A tyrosine on a β-strand sits at the heart of this site on prefoldin subunit 1 from Mucoromycotina. A phenylalanine lies beside it, and nearby helices offer a mix of aliphatic and acidic side chains. The binder is a 78-residue miniprotein. All structures and binding effects here are computed, not measured.

Target sequence: MSAMNDEAIRNIFIELQAKYISSQQQVNTVKAQIQAKQRDRKMAELTRRELDTLESDTKTYKPVGKMFIQSPLSDMKTQYTKGVEKADEQIQQLEKSQKYWERAAAEAQGNLKDILNGPRSM

Starting binder: SDKAIMLFPDADGRQAGILRFEGDEASEERRKRIAASLSPESRREPAEQLEAVIREEPPDSVVARQMRAFLRDLRALD

Modelled complex:
Amino acid sequence: MSAMNDEAIRNIFIELQAKYISSQQQVNTVKAQIQAKQRDRKMAELTRRELDTLESDTKTYKPVGKMFIQSPLSDMKTQYTKGVEKADEQIQQLEKSQKYWERAAAEAQGNLKDILNGPRSM
Amino acid sequence: SDKAIMLFPDADGRQAGILRFEGDEASEERRKRIAASLSPESRREPAEQLEAVIREEPPDSVVARQMRAFLRDLRALD
Repeated sequence: MSAMNDEAIRNIFIELQAKYISSQQQVNTVKAQIQAKQRDRKMAELTRRELDTLESDTKTYKPVGKMFIQSPLSDMKTQYTKGVEKADEQIQQLEKSQKYWERAAAEAQGNLKDILNGPRSM
Repeated sequence: SDKAIMLFPDADGRQAGILRFEGDEASEERRKRIAASLSPESRREPAEQLEAVIREEPPDSVVARQMRAFLRDLRALD
């Protein structure tokens, strides 16, 4: 009975450690995704600002596959404005995901502490 | 119109910058700096893409002349 209880506690401890590590890895992944999206947003905002300095009849060429295709300047401005808005929405969702994984890691850590320090940790 | 811009990607396909073909000295100097910053190998694909765009421009336009000047910058030997 005591040896079986010790093995069961050890298996729970191992599982909680794995959950903690996995949750922390997800936090790091999401943080990297946020940084990448913030860079995308900054580039889109800077491009939109530069497009706003151009005369309305300026020819604009954008890359499509291995070619450059002429596109109306007004369409390009709209595209980058929508790009900034989309990035903001995606960052907001990623921030929610970061908080979720941070809470999951904290819960696993608290459960590990309870096993080590609780009345049953014998 | 006698002005154009070209949005170009980096090696990863992300937006890298804007090239201006406006017939002024500042835009020409910026294009020269960009061309000089690329290795000879890295200039080949942009040069091929630019040739395709030039073929669609009116041959005597200010834009076509500026694009040909940039093509020469991309193909310059050191």

In the starting model, the binder's first strand pairs with the backbone of target Lys59 and of that tyrosine, Tyr61. Side chains from this strand and the binder's second and third helices gather around target Tyr61 and Phe68, while its second strand lies against target Thr47 and Glu50. Mutations are always in the binder, and each variant is compared with the parent sequence, the best design up to that point.

## Variant 1: L7A, Q49M

Binder Leu7, on the first strand, touches target Lys62, Met76 and Tyr80, and Gln49, on the second helix, touches target Phe68. With L7A and Q49M, the binder is predicted to be tighter than the parent sequence, and both mutations carry forward.

Ala7 keeps its backbone hydrogen bond to target Tyr61 but gives up Met76 and Tyr80, the latter now reached by binder Ile18. Met49 extends across target Lys66, Met67 and Phe68. That broader nonpolar contact may help, though neither mutation is tested alone.

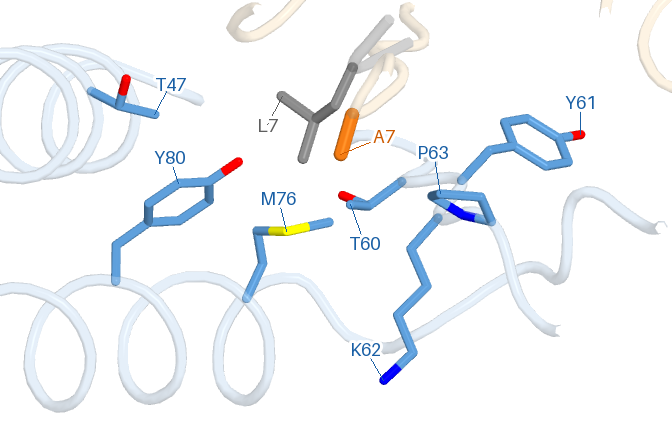
L7A near target Lys62, Met76 and Tyr80, with the old side chain gray, the new one orange and target residues blue. Here and below, any dashes link polar atoms that lie close in one sampled model; the description keeps to bonds found in a majority of the models.

## Variant 2: I5T, M49D

Binder Ile5, on the pairing strand, rests against target Leu54, Thr58 and Thr60, while Met49 spans target Lys66 to Phe68. Were the binder to take on I5T and M49D, the expected result would be essentially no change in binding. The parent sequence stays.

Thr5 preserves the strand pairing, but its side chain meets only target Leu54. Asp49 touches the same residues as methionine did. Neither position seems to strictly require a large hydrophobic group.

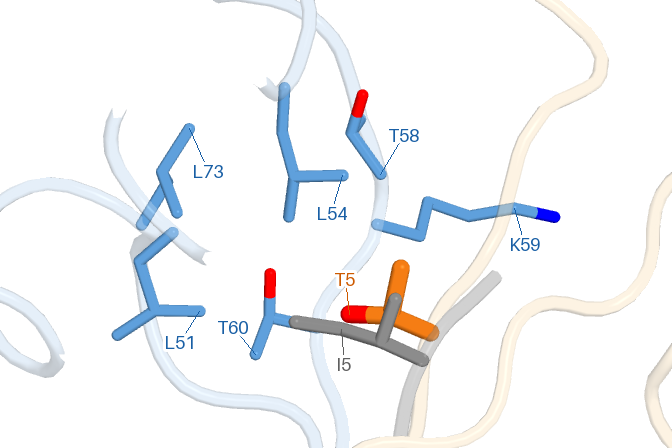
I5T beside target Leu54, Thr58 and Thr60.

## Variant 3: I5Q, E57D

I5Q replaces the same isoleucine, and E57D shortens a loop glutamate that forms a salt bridge with target Lys59 and a hydrogen bond with Tyr61. For predicted binding, the pair is very harmful.

The binder can no longer be placed reliably. Glutamine may put an unsatisfied amide beside target Leu54, or aspartate may fall short of the glutamate's partners.

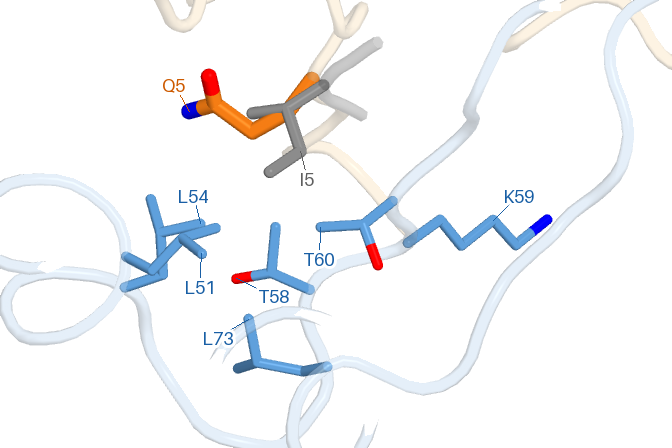
I5Q among target Leu51, Leu54 and Thr60.

## Variant 4: M6I, R14L, R20Y, R30K

Binder Met6 lies on target Tyr61 and Phe68. Of the binder's arginines, Arg14 pairs with target Asp40, and Arg20 and Arg30 with target Glu50. Bearing all four mutations, the binder is predicted to bind far less strongly.

No trustworthy complex emerges. Removing positive charge opposite an acidic helix is a plausible cause, but the branched Ile6 could also contribute.

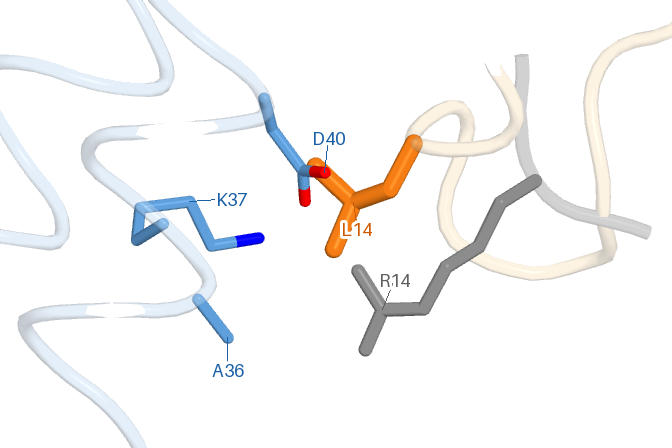
R14L near target Ala36, Lys37 and Asp40, with the variant laid onto the earlier design's pose.

## Variant 5: K3H, I5A

Binder Lys3 makes a salt bridge to target Glu55, and Ile5 still contacts target Leu54, Thr58 and Thr60. Checked in silico, K3H with I5A looks like an upgrade, and this becomes the parent sequence.

His3 trades the salt bridge for packing against target Glu55 and Thr58, while Ala5 retains target Leu54 and the backbone pairing. Binder Arg20 now reaches Leu54 too, and Ile18 gains a backbone hydrogen bond to target Glu50. The smaller Ala5 may let the second strand settle against the target helix, though His3 could share the credit.

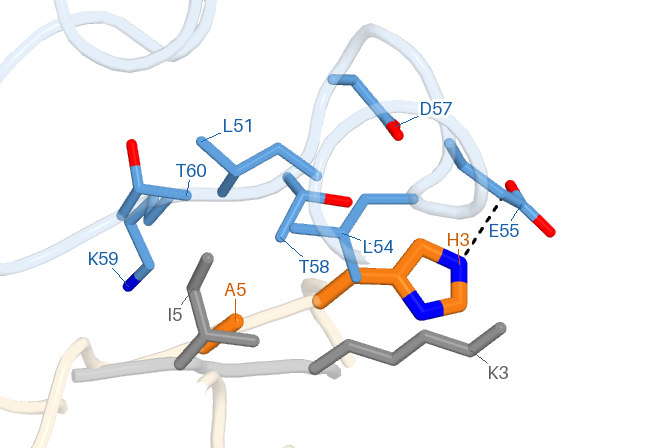
I5A and K3H against target Leu54, Glu55 and Thr58.

## Variant 6: H3K, A4D, A7F, E45I

Binder His3, against target Glu55 and Thr58, reverts to lysine. Ala4 grazes target Thr58, Lys59 and Tyr61, Ala7 bonds to the Tyr61 backbone, and binder Glu45 just brushes target Lys66. The modelled affinity conferred by these four mutations trails that of the parent sequence by a wide margin.

The docking is too uncertain to read. A charge at position 4 or a ring at position 7 could disrupt the paired strands.

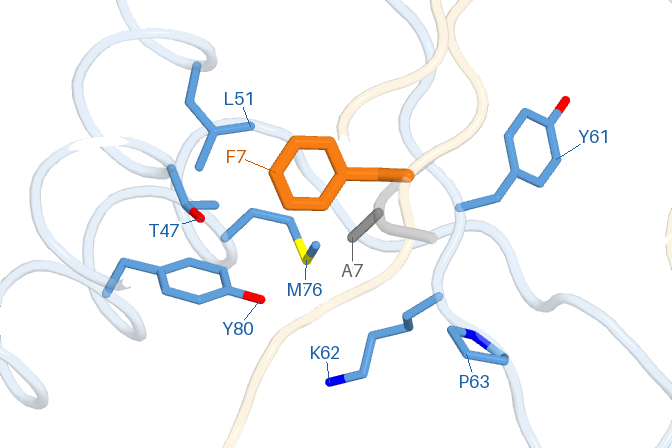
A7F near target Lys62, Met76 and Tyr80.

## Variant 7: D2E, H3Y, M6F, L77A

Binder Asp2 and Leu77 make no lasting target contact. His3 meets target Glu55 and Thr58, and Met6 meets target Tyr61 and Phe68. The variant is predicted to be looser than the parent sequence.

Tyr3 and Phe6 keep their predecessors' partners, but binder Met67 loses target Tyr61. A rigid ring at position 6 may crowd its neighbor where flexible methionine could adapt.

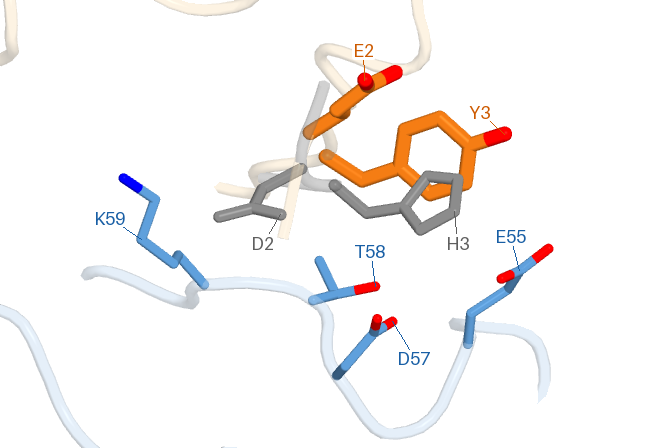
H3Y and D2E near target Glu55, Asp57 and Thr58.

## Variant 8: R14A, G17L, I18F, E45D

Binder Arg14 pairs with target Asp40, and Ile18 nestles against target Thr47, Glu50 and Leu51. Binder Gly17 and Glu45 skim target Glu50 and Lys66, respectively. Were the binder to take on these four mutations, the computed result would be a large loss of binding.

No dependable arrangement is found. Two bulkier residues on the second strand might push the target helix away, and alanine cannot replace the salt bridge.

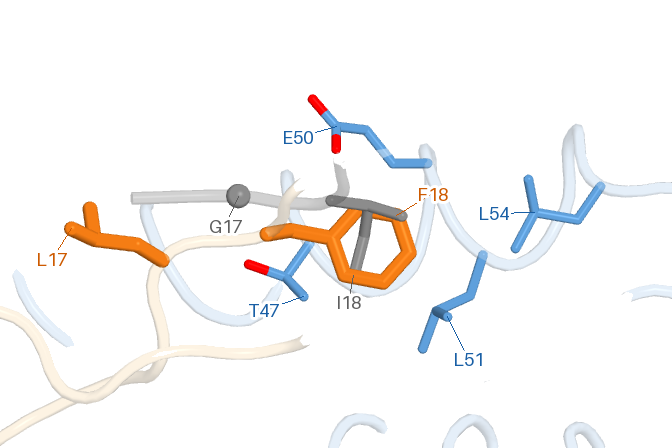
I18F and G17L facing target Thr47, Glu50 and Leu51.

## Variant 9: I34F, P46Y

Binder Ile34, in the first helix, has no steady target partner, and Pro46, in the second, only grazes target Phe68. For predicted binding, I34F with P46Y is inconsequential, and the pair is not adopted.

Tyr46 rests on target Phe68, and binder Pro9 and Ala16 pick up contacts, while Phe34 stays clear. The added contacts bring no evident benefit.

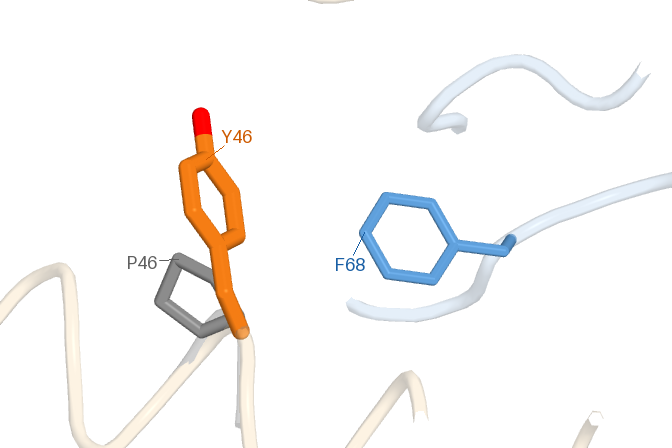
P46Y beside target Phe68.

## Variant 10: P9I, G17D

Binder Pro9, on the first strand, has no consistent contact in the parent sequence, and Gly17 skims target Glu50. Bearing P9I and G17D, the binder is expected to bind with about the same strength, so the parent sequence stands.

Ile9 just reaches target Pro63, and Asp17 engages nothing on the target, which may explain why an acid is tolerated near Glu50.

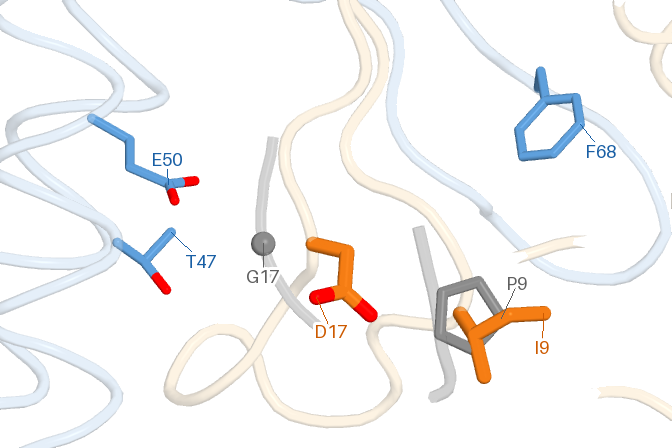
P9I and G17D with target Thr47, Glu50 and Phe68.

## Variant 11: I18T, M49I

Binder Ile18 covers target Thr47, Glu50 and Leu51, while Met49 lies along target Lys66 to Phe68. In silico, I18T with M49I looks like a severe downgrade.

The binder's position becomes uncertain. Threonine offers the helix less nonpolar surface, and branched isoleucine may fit poorly at position 49. The earlier tolerance of Asp49 points tentatively toward position 18.

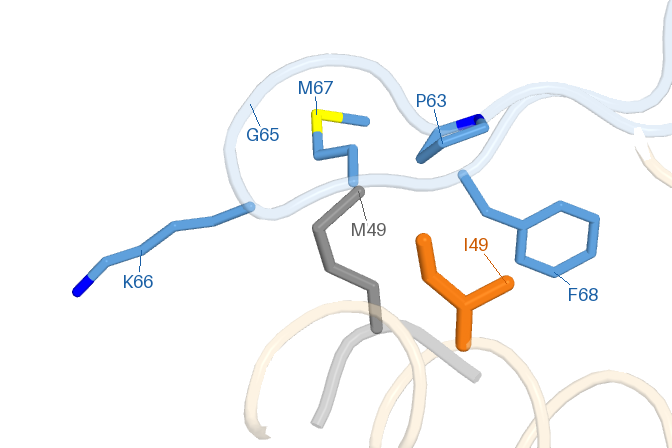
M49I beside target Lys66, Met67 and Phe68.

## Variant 12: M6F, M49E

Both binder methionines touch target Phe68, with Met6 also on target Tyr61 and Met49 on target Lys66 and Met67. The predicted affinity conferred by M6F and M49E falls far behind that of the parent sequence.

There is no reliable structure to inspect. Adding a stiff ring and a charge together may spoil the packing around target Phe68.

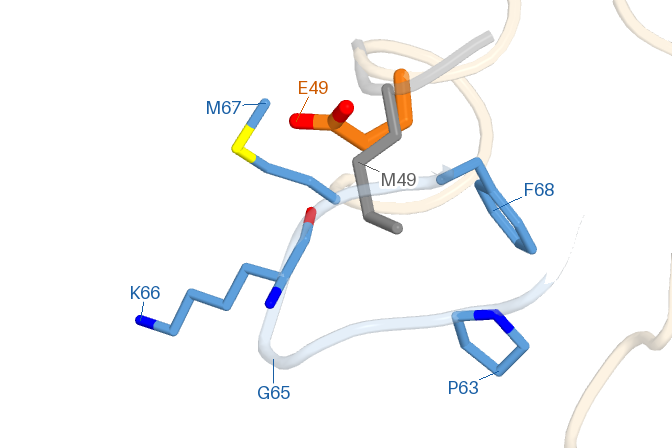
M49E near target Lys66, Met67 and Phe68.

## Variant 13: M6F, M67L

Binder Met6 shares target Tyr61 with Met67 from the binder's third helix. With M6F and M67L, the complex is predicted to be much looser than with the parent sequence.

Phe6 still touches both target rings, but Leu67 loses contact, and a new contact from binder Leu50 to target Phe68 does not compensate. Leucine may lack the reach. Every variant containing M6F has fared worse, which casts suspicion on it without isolating it.

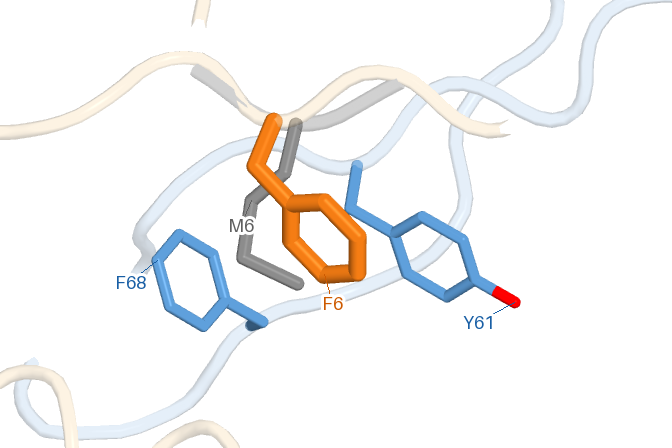
M6F against target Tyr61 and Phe68.

## Variant 14: A11D, Q15V, P46Y, D73E

Binder Gln15, in the loop between the strands, hydrogen-bonds to target Tyr80. Pro46 grazes target Phe68, and binder Ala11 and Asp73 have no regular target partners. Were the binder to take on all four mutations, the predicted result would be improved binding, and all enter the parent sequence.

Val15 now lies against target Pro63 and Tyr80, and binder Pro9 gains target Pro63 and Phe68. Asp11 and Glu73 stay off the target, and Tyr46 hardly touches it. The small hydrophobic cluster around Val15 is the likeliest explanation, though the mutations remain unseparated.

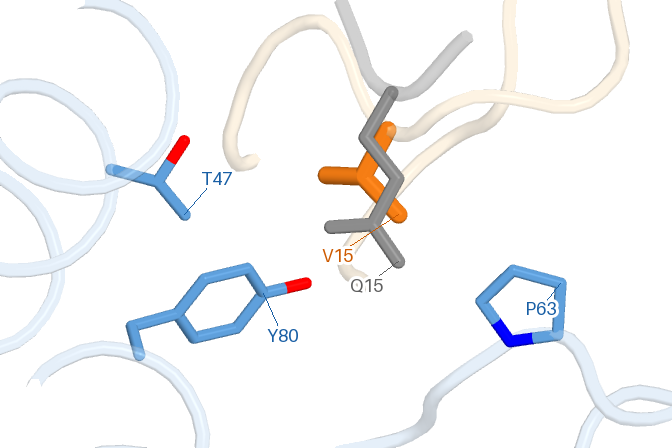
Q15V near target Thr47, Pro63 and Tyr80.

## Variant 15: A5M, V53T

Binder Ala5 faces target Leu54, and Val53, on the second helix, sits on target Tyr61 and Phe68. For modelled binding, A5M with V53T is very damaging.

The complex has no well-defined geometry. Methionine may overfill the space at position 5, while threonine brings a hydroxyl into a nonpolar contact.

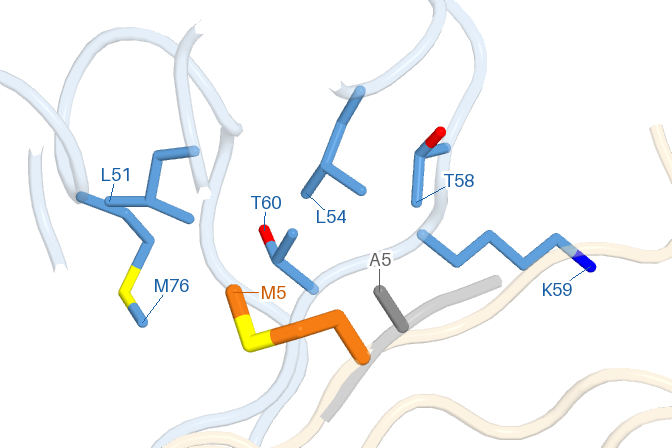
A5M among target Leu51, Leu54 and Thr60.

## Variant 16: H3Q, R20F

Binder His3 lies against target Glu55 and Thr58, and Arg20 against target Leu54. Bearing H3Q and R20F, the binder is expected to bind much less strongly.

With no credible placement, contacts cannot explain the drop. Phenylalanine lacks the charge and flexibility that probably suit arginine to this acidic helix.

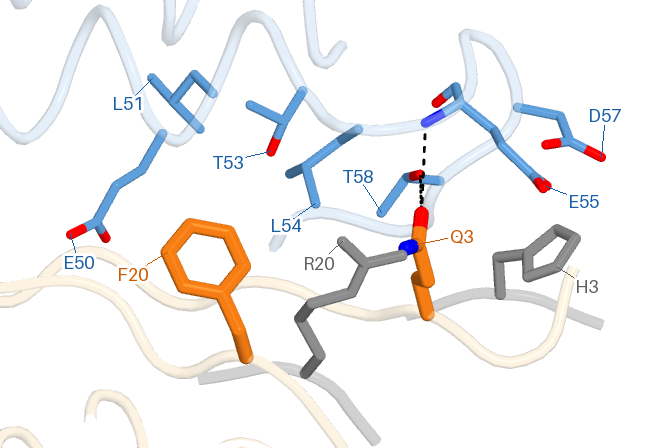
H3Q and R20F near target Glu50, Leu54 and Glu55.

## Variant 17: Y46W, V53A

Binder Tyr46 brushes target Phe68, while Val53 contacts both that ring and target Tyr61. Checked computationally, Y46W with V53A looks like a major downgrade.

Trp46 settles on target Phe68, but binder Ala53 and Phe8 both lose it. A larger ring at the rim apparently cannot replace close packing at the center.

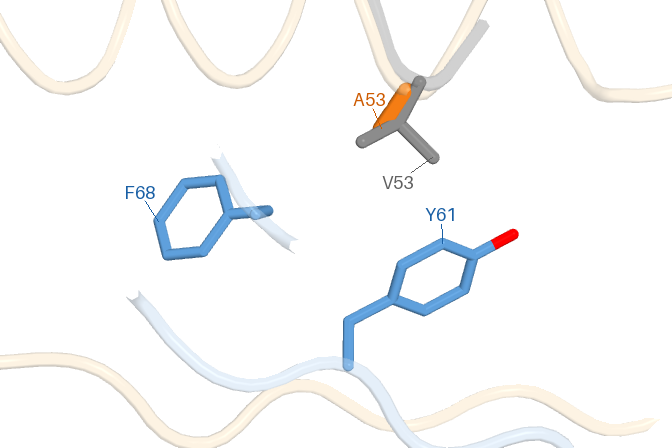
V53A facing target Tyr61 and Phe68.

## What the target wants

The best design is variant 14, predicted to bind far better than the start, with a confidently modelled interface. It carries K3H, I5A, L7A, A11D, Q15V, P46Y, Q49M and D73E.

Final binder: SDHAAMAFPDDDGRVAGILRFEGDEASEERRKRIAASLSPESRREYAEMLEAVIREEPPDSVVARQMRAFLRELRALD

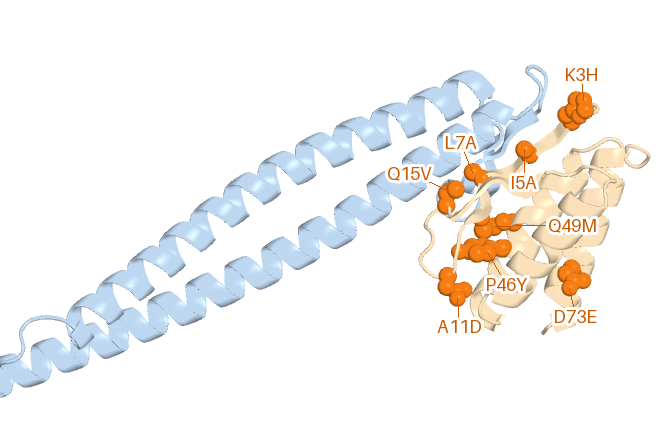
The final complex, with the target pale blue, the binder pale orange and side chains that differ from the start as orange spheres.

Because mutations always come in groups, the preferences of single positions are inferences. The predictions favor a binder strand whose backbone at positions 3, 5 and 7 pairs with target Lys59 and Tyr61, with histidine at 3 and small side chains at 5 and 7. Around target Tyr61 and Phe68, they favor a close nonpolar shell from binder Met6, Phe8, Pro9, Met49, Val53 and Met67, edged by Glu57 reaching target Lys59.

Toward the target's helices, they favor binder Val15 against target Pro63 and Tyr80, binder Ile18 against target Thr47 and Leu51, and arginines at 20 and 30 near target Leu54 and Glu50. They argue against long side chains at 5, bulk at 7, phenylalanine at 6, smaller or polar residues at 53, aromatic or polar replacements at 18, and stripping positive charge from the face that meets the acidic helix.